The target was a bacterial HEPN domain-containing protein, with this sequence: MDLNDLQNKGFIKPFKASTSQIRDRLNLAKRDIKTAKRLLGSDTDWAFSIAYNAVLQAARALMFAKGYRPATGEGQHIAAVRFAEVILGKELGDEIYIFDKMRSKRHRIIYDVSGSVSSQETKSAFEFAVRFVEIVEKNLSAE

The starting binder was a nanobody of 113 residues: DVQLQASGGGSVQAGGSLRLSCVASQNTSDFSYVGWYRQVPGSQRERVALIWNENIDYAGSVEGRFTISRDNAKNSIYLQMNNLKPEDSAVYYCRALNLRVYWGQGTQVTVSS

Backbone model:
Amino acid sequence: MDLNDLQNKGFIKPFKASTSQIRDRLNLAKRDIKTAKRLLGSDTDWAFSIAYNAVLQAARALMFAKGYRPATGEGQHIAAVRFAEVILGKELGDEIYIFDKMRSKRHRIIYDVSGSVSSQETKSAFEFAVRFVEIVEKNLSAE
Amino acid sequence: DVQLQASGGGSVQAGGSLRLSCVASQNTSDFSYVGWYRQVPGSQRERVALIWNENIDYAGSVEGRFTISRDNAKNSIYLQMNNLKPEDSAVYYCRALNLRVYWGQGTQVTVSS
Repeated sequence: MDLNDLQNKGFIKPFKASTSQIRDRLNLAKRDIKTAKRLLGSDTDWAFSIAYNAVLQAARALMFAKGYRPATGEGQHIAAVRFAEVILGKELGDEIYIFDKMRSKRHRIIYDVSGSVSSQETKSAFEFAVRFVEIVEKNLSAE
Repeated sequence: DVQLQASGGGSVQAGGSLRLSCVASQNTSDFSYVGWYRQVPGSQRERVALIWNENIDYAGSVEGRFTISRDNAKNSIYLQMNNLKPEDSAVYYCRALNLRVYWGQGTQVTVSS
């Protein structure tokens, strides 16, 4: 699967992002990492959700930097996962696995079951979010 | 710094079993992700099994035959490999993650027909 496939399947569309739009997404991701860190010991569902949002914002920064955006608002989360898989997935398949599992878990938290995230799950999601934001920053600074 | 030491590889006939071990220099409960990978020369490294939080997943080719586990008292991660097939022959690597990524040295598994 490549970027043309994702576009043809309706996940992404062309978008010319400014340098400031890309930077703003990364800054939101970093802010969310700080917030999630403060919540790790006190509100596990919210800390998990904020760590996931940091991952999503970093994936959107990557998407913007490559000249794309999600094609629909409803599909924006899965589009971010699929996009990250195309760009990063050769060597970072574990990171894509974790991203997709976090997306699914966040959906269950919001719509189905509150109080379902353990402290260990939240710590794990936070650690991943820190690593993923760093991966995206390194990818973007090569430009 | 964390060191991962993988062992337990060797030669076995098809249908046989092996148990791979990966000893960490610190408590394995400190890792949110532990996993085993394998690589055949000329191919990309493939994930075989993982534990991430409460999730345990296997590659389709090994599901039902392989079991990943950890023993925090021994700082160890294991891969029990049963009903081995020639296509399971590869170098196997353990991997662990927290804020950083750690890899073990490979251990060779060779399965004869």

The site lay on target helices, where Tyr97, Ile98 and Met102 offered a largely nonpolar surface among charged residues such as Asp94, Glu95, Lys101 and Arg131. Numbering runs sequentially along each chain and follows no antibody scheme. Structures and binding changes alike were computed predictions, not measurements. Each candidate was made from, and compared with, the template, meaning the best design so far.

Leu99 to Ile, in the binder's CDR3, was predicted to be strongly unfavorable. Leucine had rested against target Glu127 and Val130, and its isomer left the binder without a reliable placement. Branching nearer the backbone may have disturbed the loop.

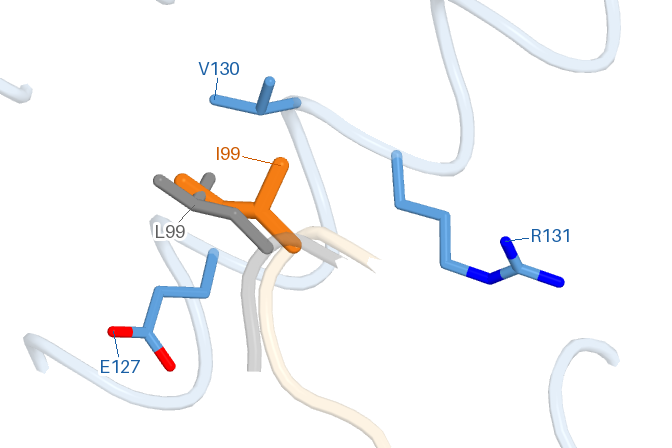
Leu99 to Ile, with the old side chain gray, the new one orange, and target Glu127, Val130 and Arg131 blue. The close-ups each come from a single predicted structure, whose polar contacts are dashed; the text follows the consensus of the predictions, so the two can differ.

The model suggested that Leu50 to Tyr with Asp57 to Leu, both in CDR2, left affinity far lower. Both original residues had touched target Tyr97, the aspartate also hydrogen-bonding to it. The new complex was uncertain, and neither edit could be blamed alone.

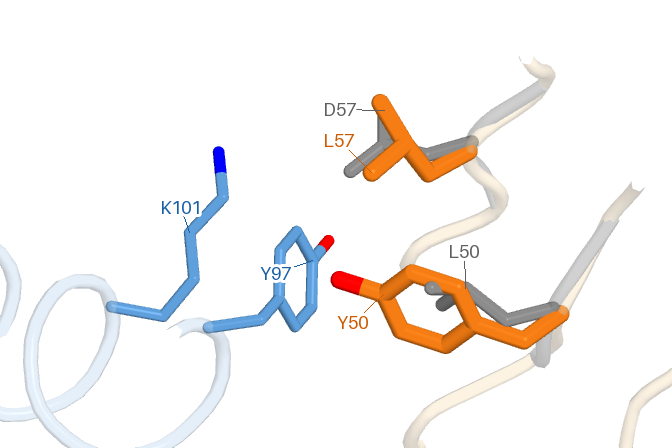
Leu50 to Tyr and Asp57 to Leu, laid onto the template's pose near target Tyr97 and Lys101.

For Arg95 to Gly, in CDR3, the finding was that predicted binding deteriorated sharply. Although close to the like charge of target Arg131, the arginine had formed salt bridges with target Asp94 and Glu95. Their removal probably explained why no convincing complex emerged.

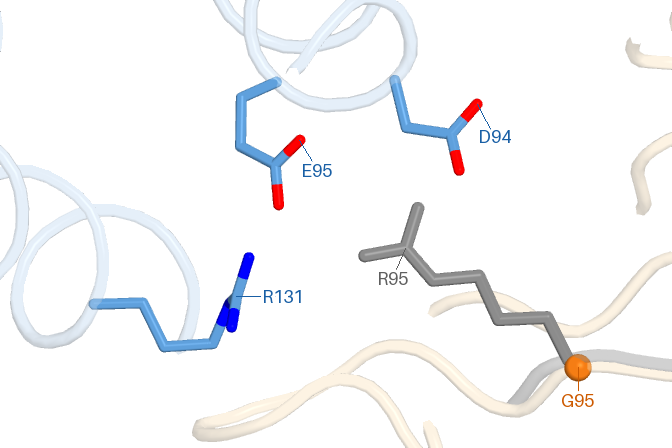
Arg95 to Gly, laid onto the template's pose near target Asp94, Glu95 and Arg131.

Ser32 to Thr, in CDR1, was compared with the template, and its modelled binding was judged far worse. Serine had sat against target Ser124, perhaps with no room for an added methyl group, though the candidate's geometry was too uncertain to tell.

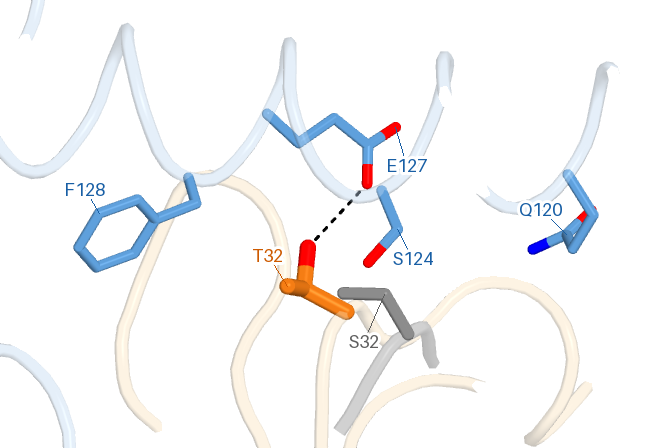
Ser32 to Thr beside target Ser124, Glu127 and Phe128.

Ser32 to Glu with Leu50 to Phe merited a look, as it greatly impaired predicted binding. The edits enlarged side chains that had met target Ser124 and Tyr97, respectively. Crowding at either was plausible, but no dependable structure showed it.

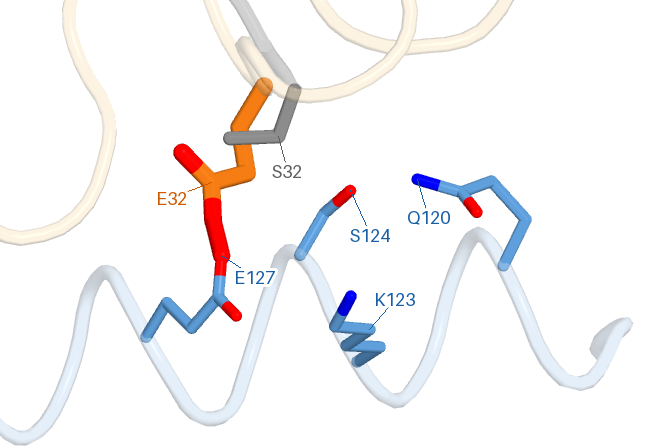
Ser32 to Glu beside target Lys123, Ser124 and Glu127.

Asp30 to Tyr in CDR1, with Leu99 to Phe, was computed to be unfavorable. The aspartate had only grazed target Lys123, while the leucine had lain against target Glu127 and Val130. Neither new ring could be located with confidence, leaving the cause open.

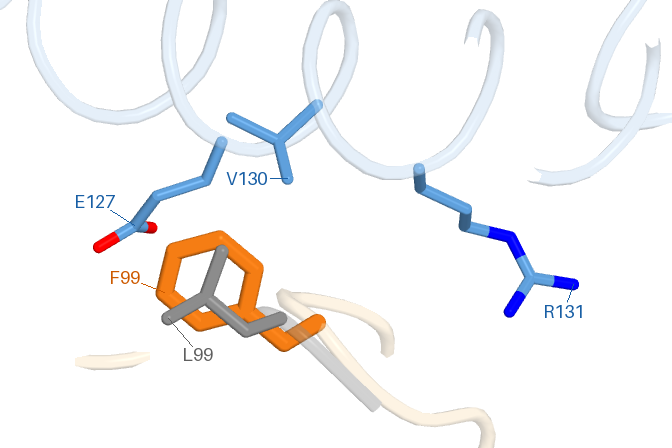
Leu99 to Phe near target Glu127, Val130 and Arg131.

According to the model, Asp57 to Phe lowered affinity. Phenylalanine could not supply the aspartate's hydrogen bond to target Tyr97, which may have mattered, and the complex was too poorly defined to show any compensating ring contact.

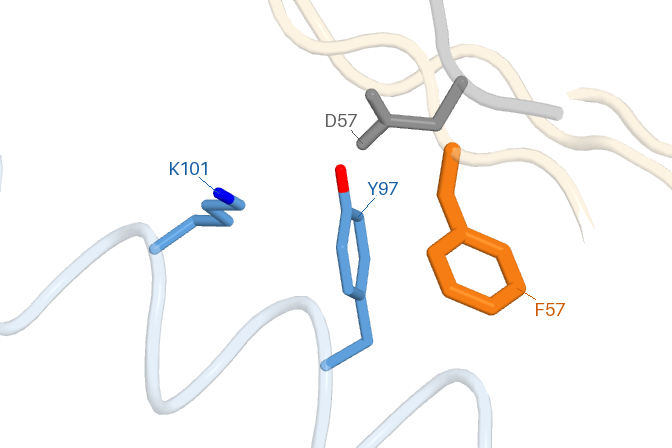
Asp57 to Phe near target Tyr97 and Lys101.

The upshot of Ser32 to Tyr was a steep fall in expected binding. The serine's contact with target Ser124 gave way to an unresolved interface. All the larger residues tried here had now fared badly, suggesting a tight space.

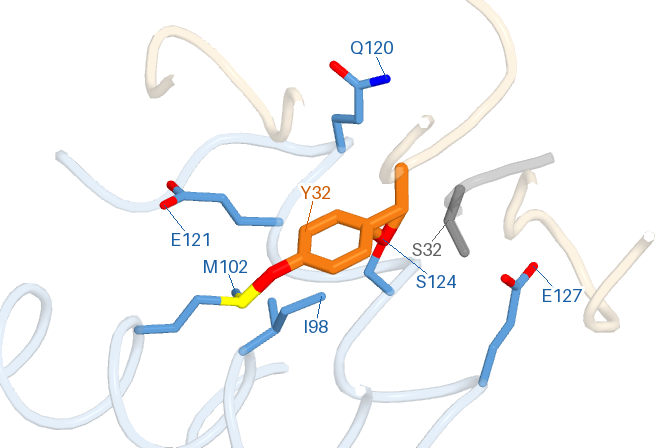
Ser32 to Tyr among target Gln120, Glu121, Ser124 and Glu127.

Set against the template, Trp52 to Val in CDR2 was predicted to bind far worse. Tryptophan had covered target Ile98, Lys101 and Met102 and hydrogen-bonded to target Ser124. Valine, small and lacking a side-chain donor, presumably filled neither role, and the binder found no clear seat.

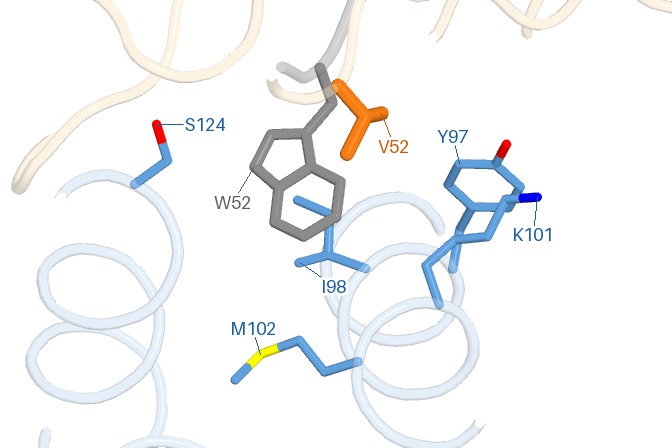
Trp52 to Val near target Ile98, Lys101, Met102 and Ser124.

Asn55 to Tyr, also in CDR2, was notable for greatly improving predicted binding. Asparagine had scarcely reached target Tyr97, whereas tyrosine packed against target Lys101, probably because a broad ring suits lysine's hydrocarbon stem. The backbone of binder Asn98 also gained a hydrogen bond to target Arg131. This candidate became the template.

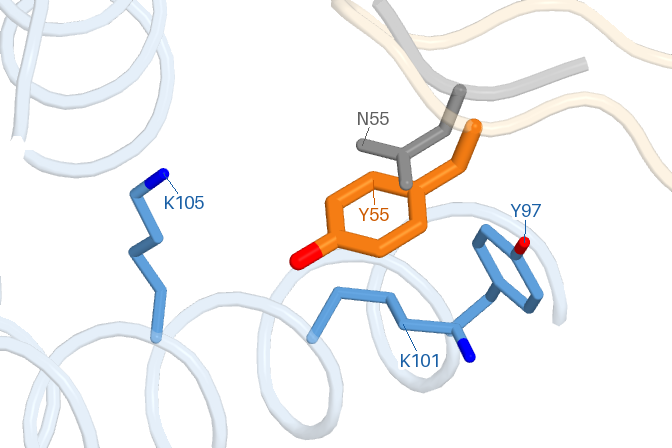
Asn55 to Tyr near target Tyr97, Lys101 and Lys105.

Tyr55 to Ile gave a binder expected to be poorer than the template. Both side chains met target Lys101, so the contacts alone did not explain the difference. A flat ring may have fitted better than a branched chain.

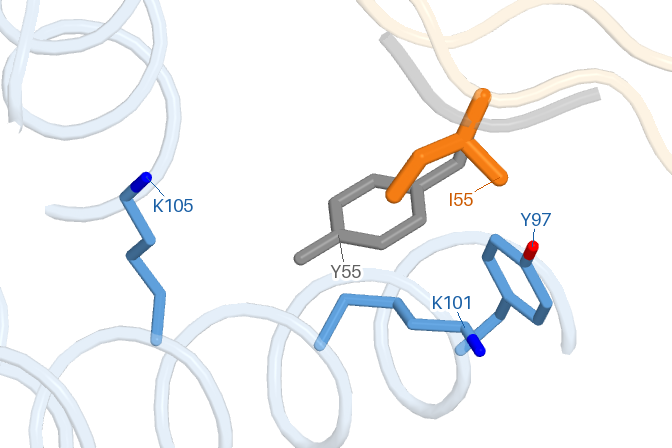
Tyr55 to Ile near target Tyr97, Lys101 and Lys105.

Leu97 to Val, in the binder's CDR3, was predicted to be strongly favorable. Leucine had only brushed target Glu95, Ile98 and Arg131, while valine settled against that arginine. Binder Ser32 gained hydrogen bonds to target Glu127 and, through its backbone, target Ser124. Binder Tyr33 exchanged its contacts with target Asp94 for a hydrogen bond to target Glu95, and binder Asn98 lost its bond to target Arg131. The shorter side chain may have let the loops reseat. The edit joined Tyr55 in the template.

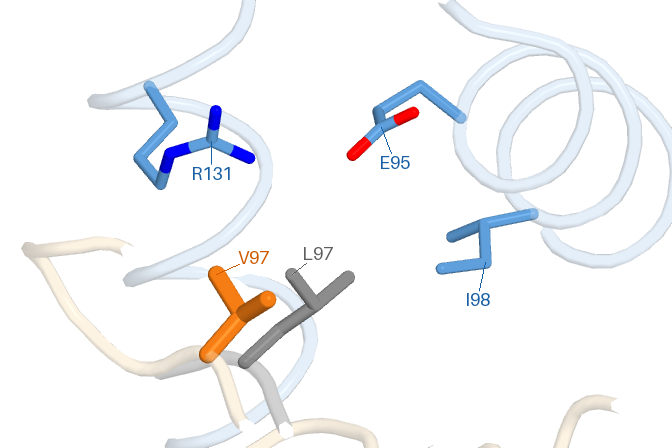
Leu97 to Val near target Glu95, Ile98 and Arg131.

The model suggested that the reversion Tyr55 to Asn left affinity lower than before. In this template both residues touched target Tyr97 and Lys101, so tyrosine's advantage perhaps lay in the greater surface it offered the same partners.

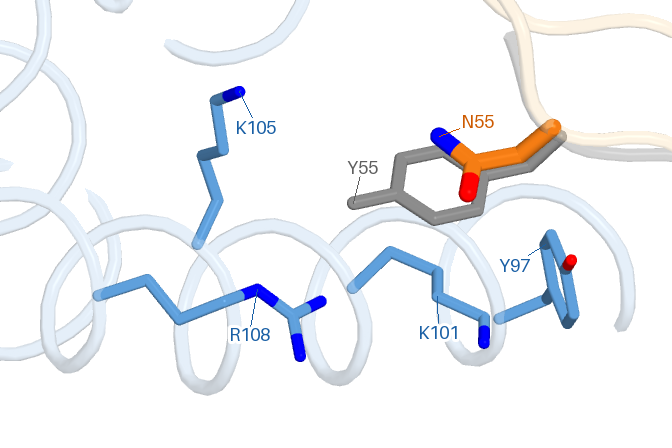
Tyr55 to Asn near target Tyr97, Lys101, Lys105 and Arg108.

When Leu99 to Ile was tried on this template, predicted binding held about steady. Isoleucine kept the contact with target Val130 but lost target Glu127, and binder Ser32 traded its bond to that glutamate for further bonds to target Ser124. The edit was not kept. Its earlier cost had been large, so a better anchored interface may have been more forgiving.

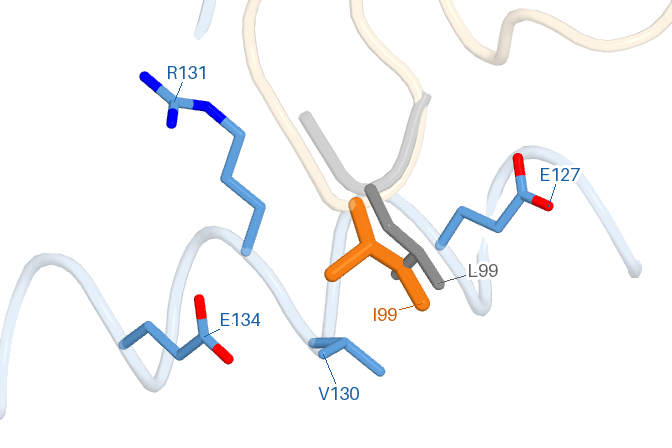
Leu99 to Ile near target Glu127, Val130, Arg131 and Glu134.

The Tyr55 to Arg candidate was weighed against the template, and its computed binding was far worse. Arginine still touched target Lys101 but no longer target Tyr97, and it brought positive charge close to target Lys101 and Arg108, making repulsion a likely cause. Binder Trp52 lost contact with target Ala125, and binder Glu54 lost a salt bridge to target Lys105, though it also escaped the like charge of target Glu121.

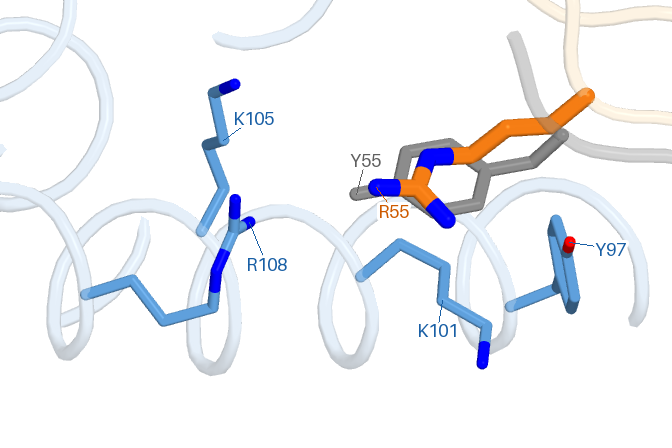
Tyr55 to Arg near target Tyr97, Lys101, Lys105 and Arg108.

Asn53 to Leu with Asp57 to Trp, both in CDR2, merited a look, as it improved predicted binding. Leucine gave up asparagine's hydrogen bond to target Ser124, kept its contact with target Glu121 and reached target Lys105. Tryptophan lay against target Tyr97, to which the aspartate was by then no longer hydrogen-bonded. Binder Ser32 shifted its bonding from target Glu127 to target Ser124, and binder Arg47 gained a hydrogen bond to the backbone of target Gly93. Added nonpolar packing may have helped, but neither edit was isolated, and phenylalanine at 57 had been unfavorable in the starting design. Both edits were carried forward.

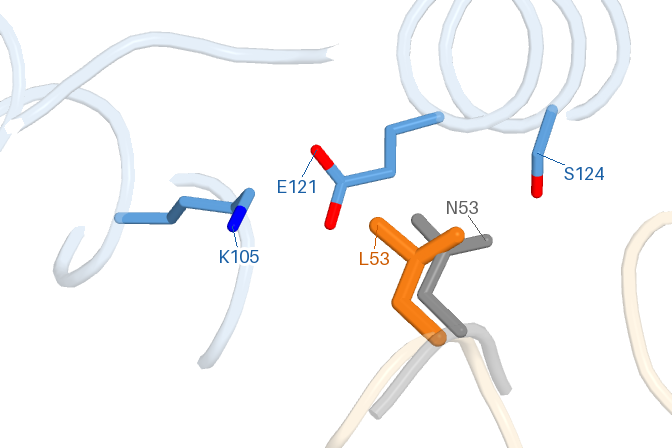
Asn53 to Leu near target Lys105, Glu121 and Ser124.

Asp30 to Asn with Val101 to Trp, in CDR1 and CDR3, gave a binder expected to be far poorer than the template. Position 30 stayed marginal, skimming target Lys123 instead of Glu127. Valine had hardly met target Arg131, whereas tryptophan packed against it and target Ile135 and hydrogen-bonded to target Glu95. Binder Asn98 regained its backbone bond to target Arg131, but binder Ser32 lost its hydrogen bonds to target Ser124. The local gains may have come at the price of displacing CDR1, and neither edit was kept.

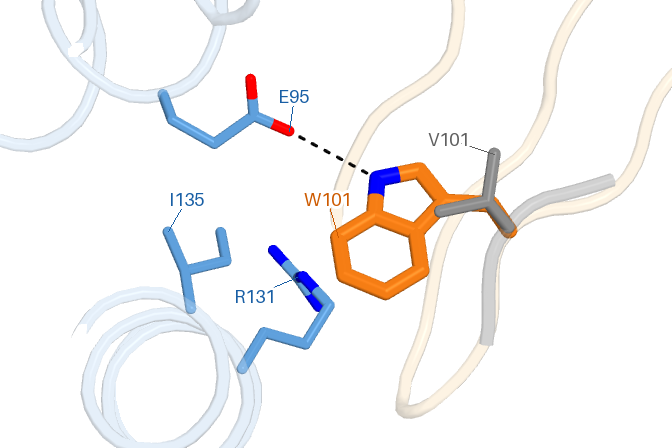
Val101 to Trp near target Glu95, Arg131 and Ile135.

The best design, predicted to bind far better than the start, carried Asn53 to Leu, Asn55 to Tyr, Asp57 to Trp and Leu97 to Val: DVQLQASGGGSVQAGGSLRLSCVASQNTSDFSYVGWYRQVPGSQRERVALIWLEYIWYAGSVEGRFTISRDNAKNSIYLQMNNLKPEDSAVYYCRAVNLRVYWGQGTQVTVSS

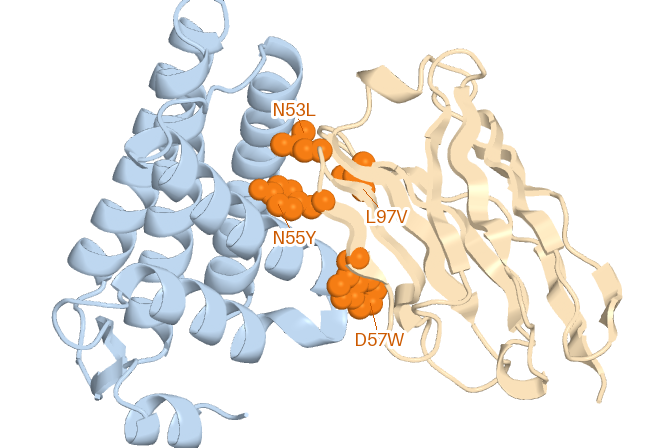
The final complex, with the target pale blue, the binder pale orange, and side chains that differ from the start as orange spheres.

The predictions favored a binder with an aromatic CDR2: Trp52 over target Ile98 and Met102, and Tyr55 against target Tyr97, Lys101 and Lys105, with a hydrogen bond to target Arg108. Binder Leu53 and Trp57 were favored as a pair. They also favored a small serine at 32 facing target Ser124, a compact valine at 97 against target Arg131, and an arginine at 95 bridging target Asp94 and Glu95. Framework Tyr37 and Arg47 of the binder, never edited, engaged the same aspartate. Leucine was the safest choice at 99, with isoleucine tolerated only in an improved template.

The changes to avoid, on these predictions, were enlarging binder position 32, shrinking Trp52, removing Arg95 and putting positive charge at 55. Aromatic residues at binder positions 50 and 101 were also suspect, though they were tried only alongside other edits.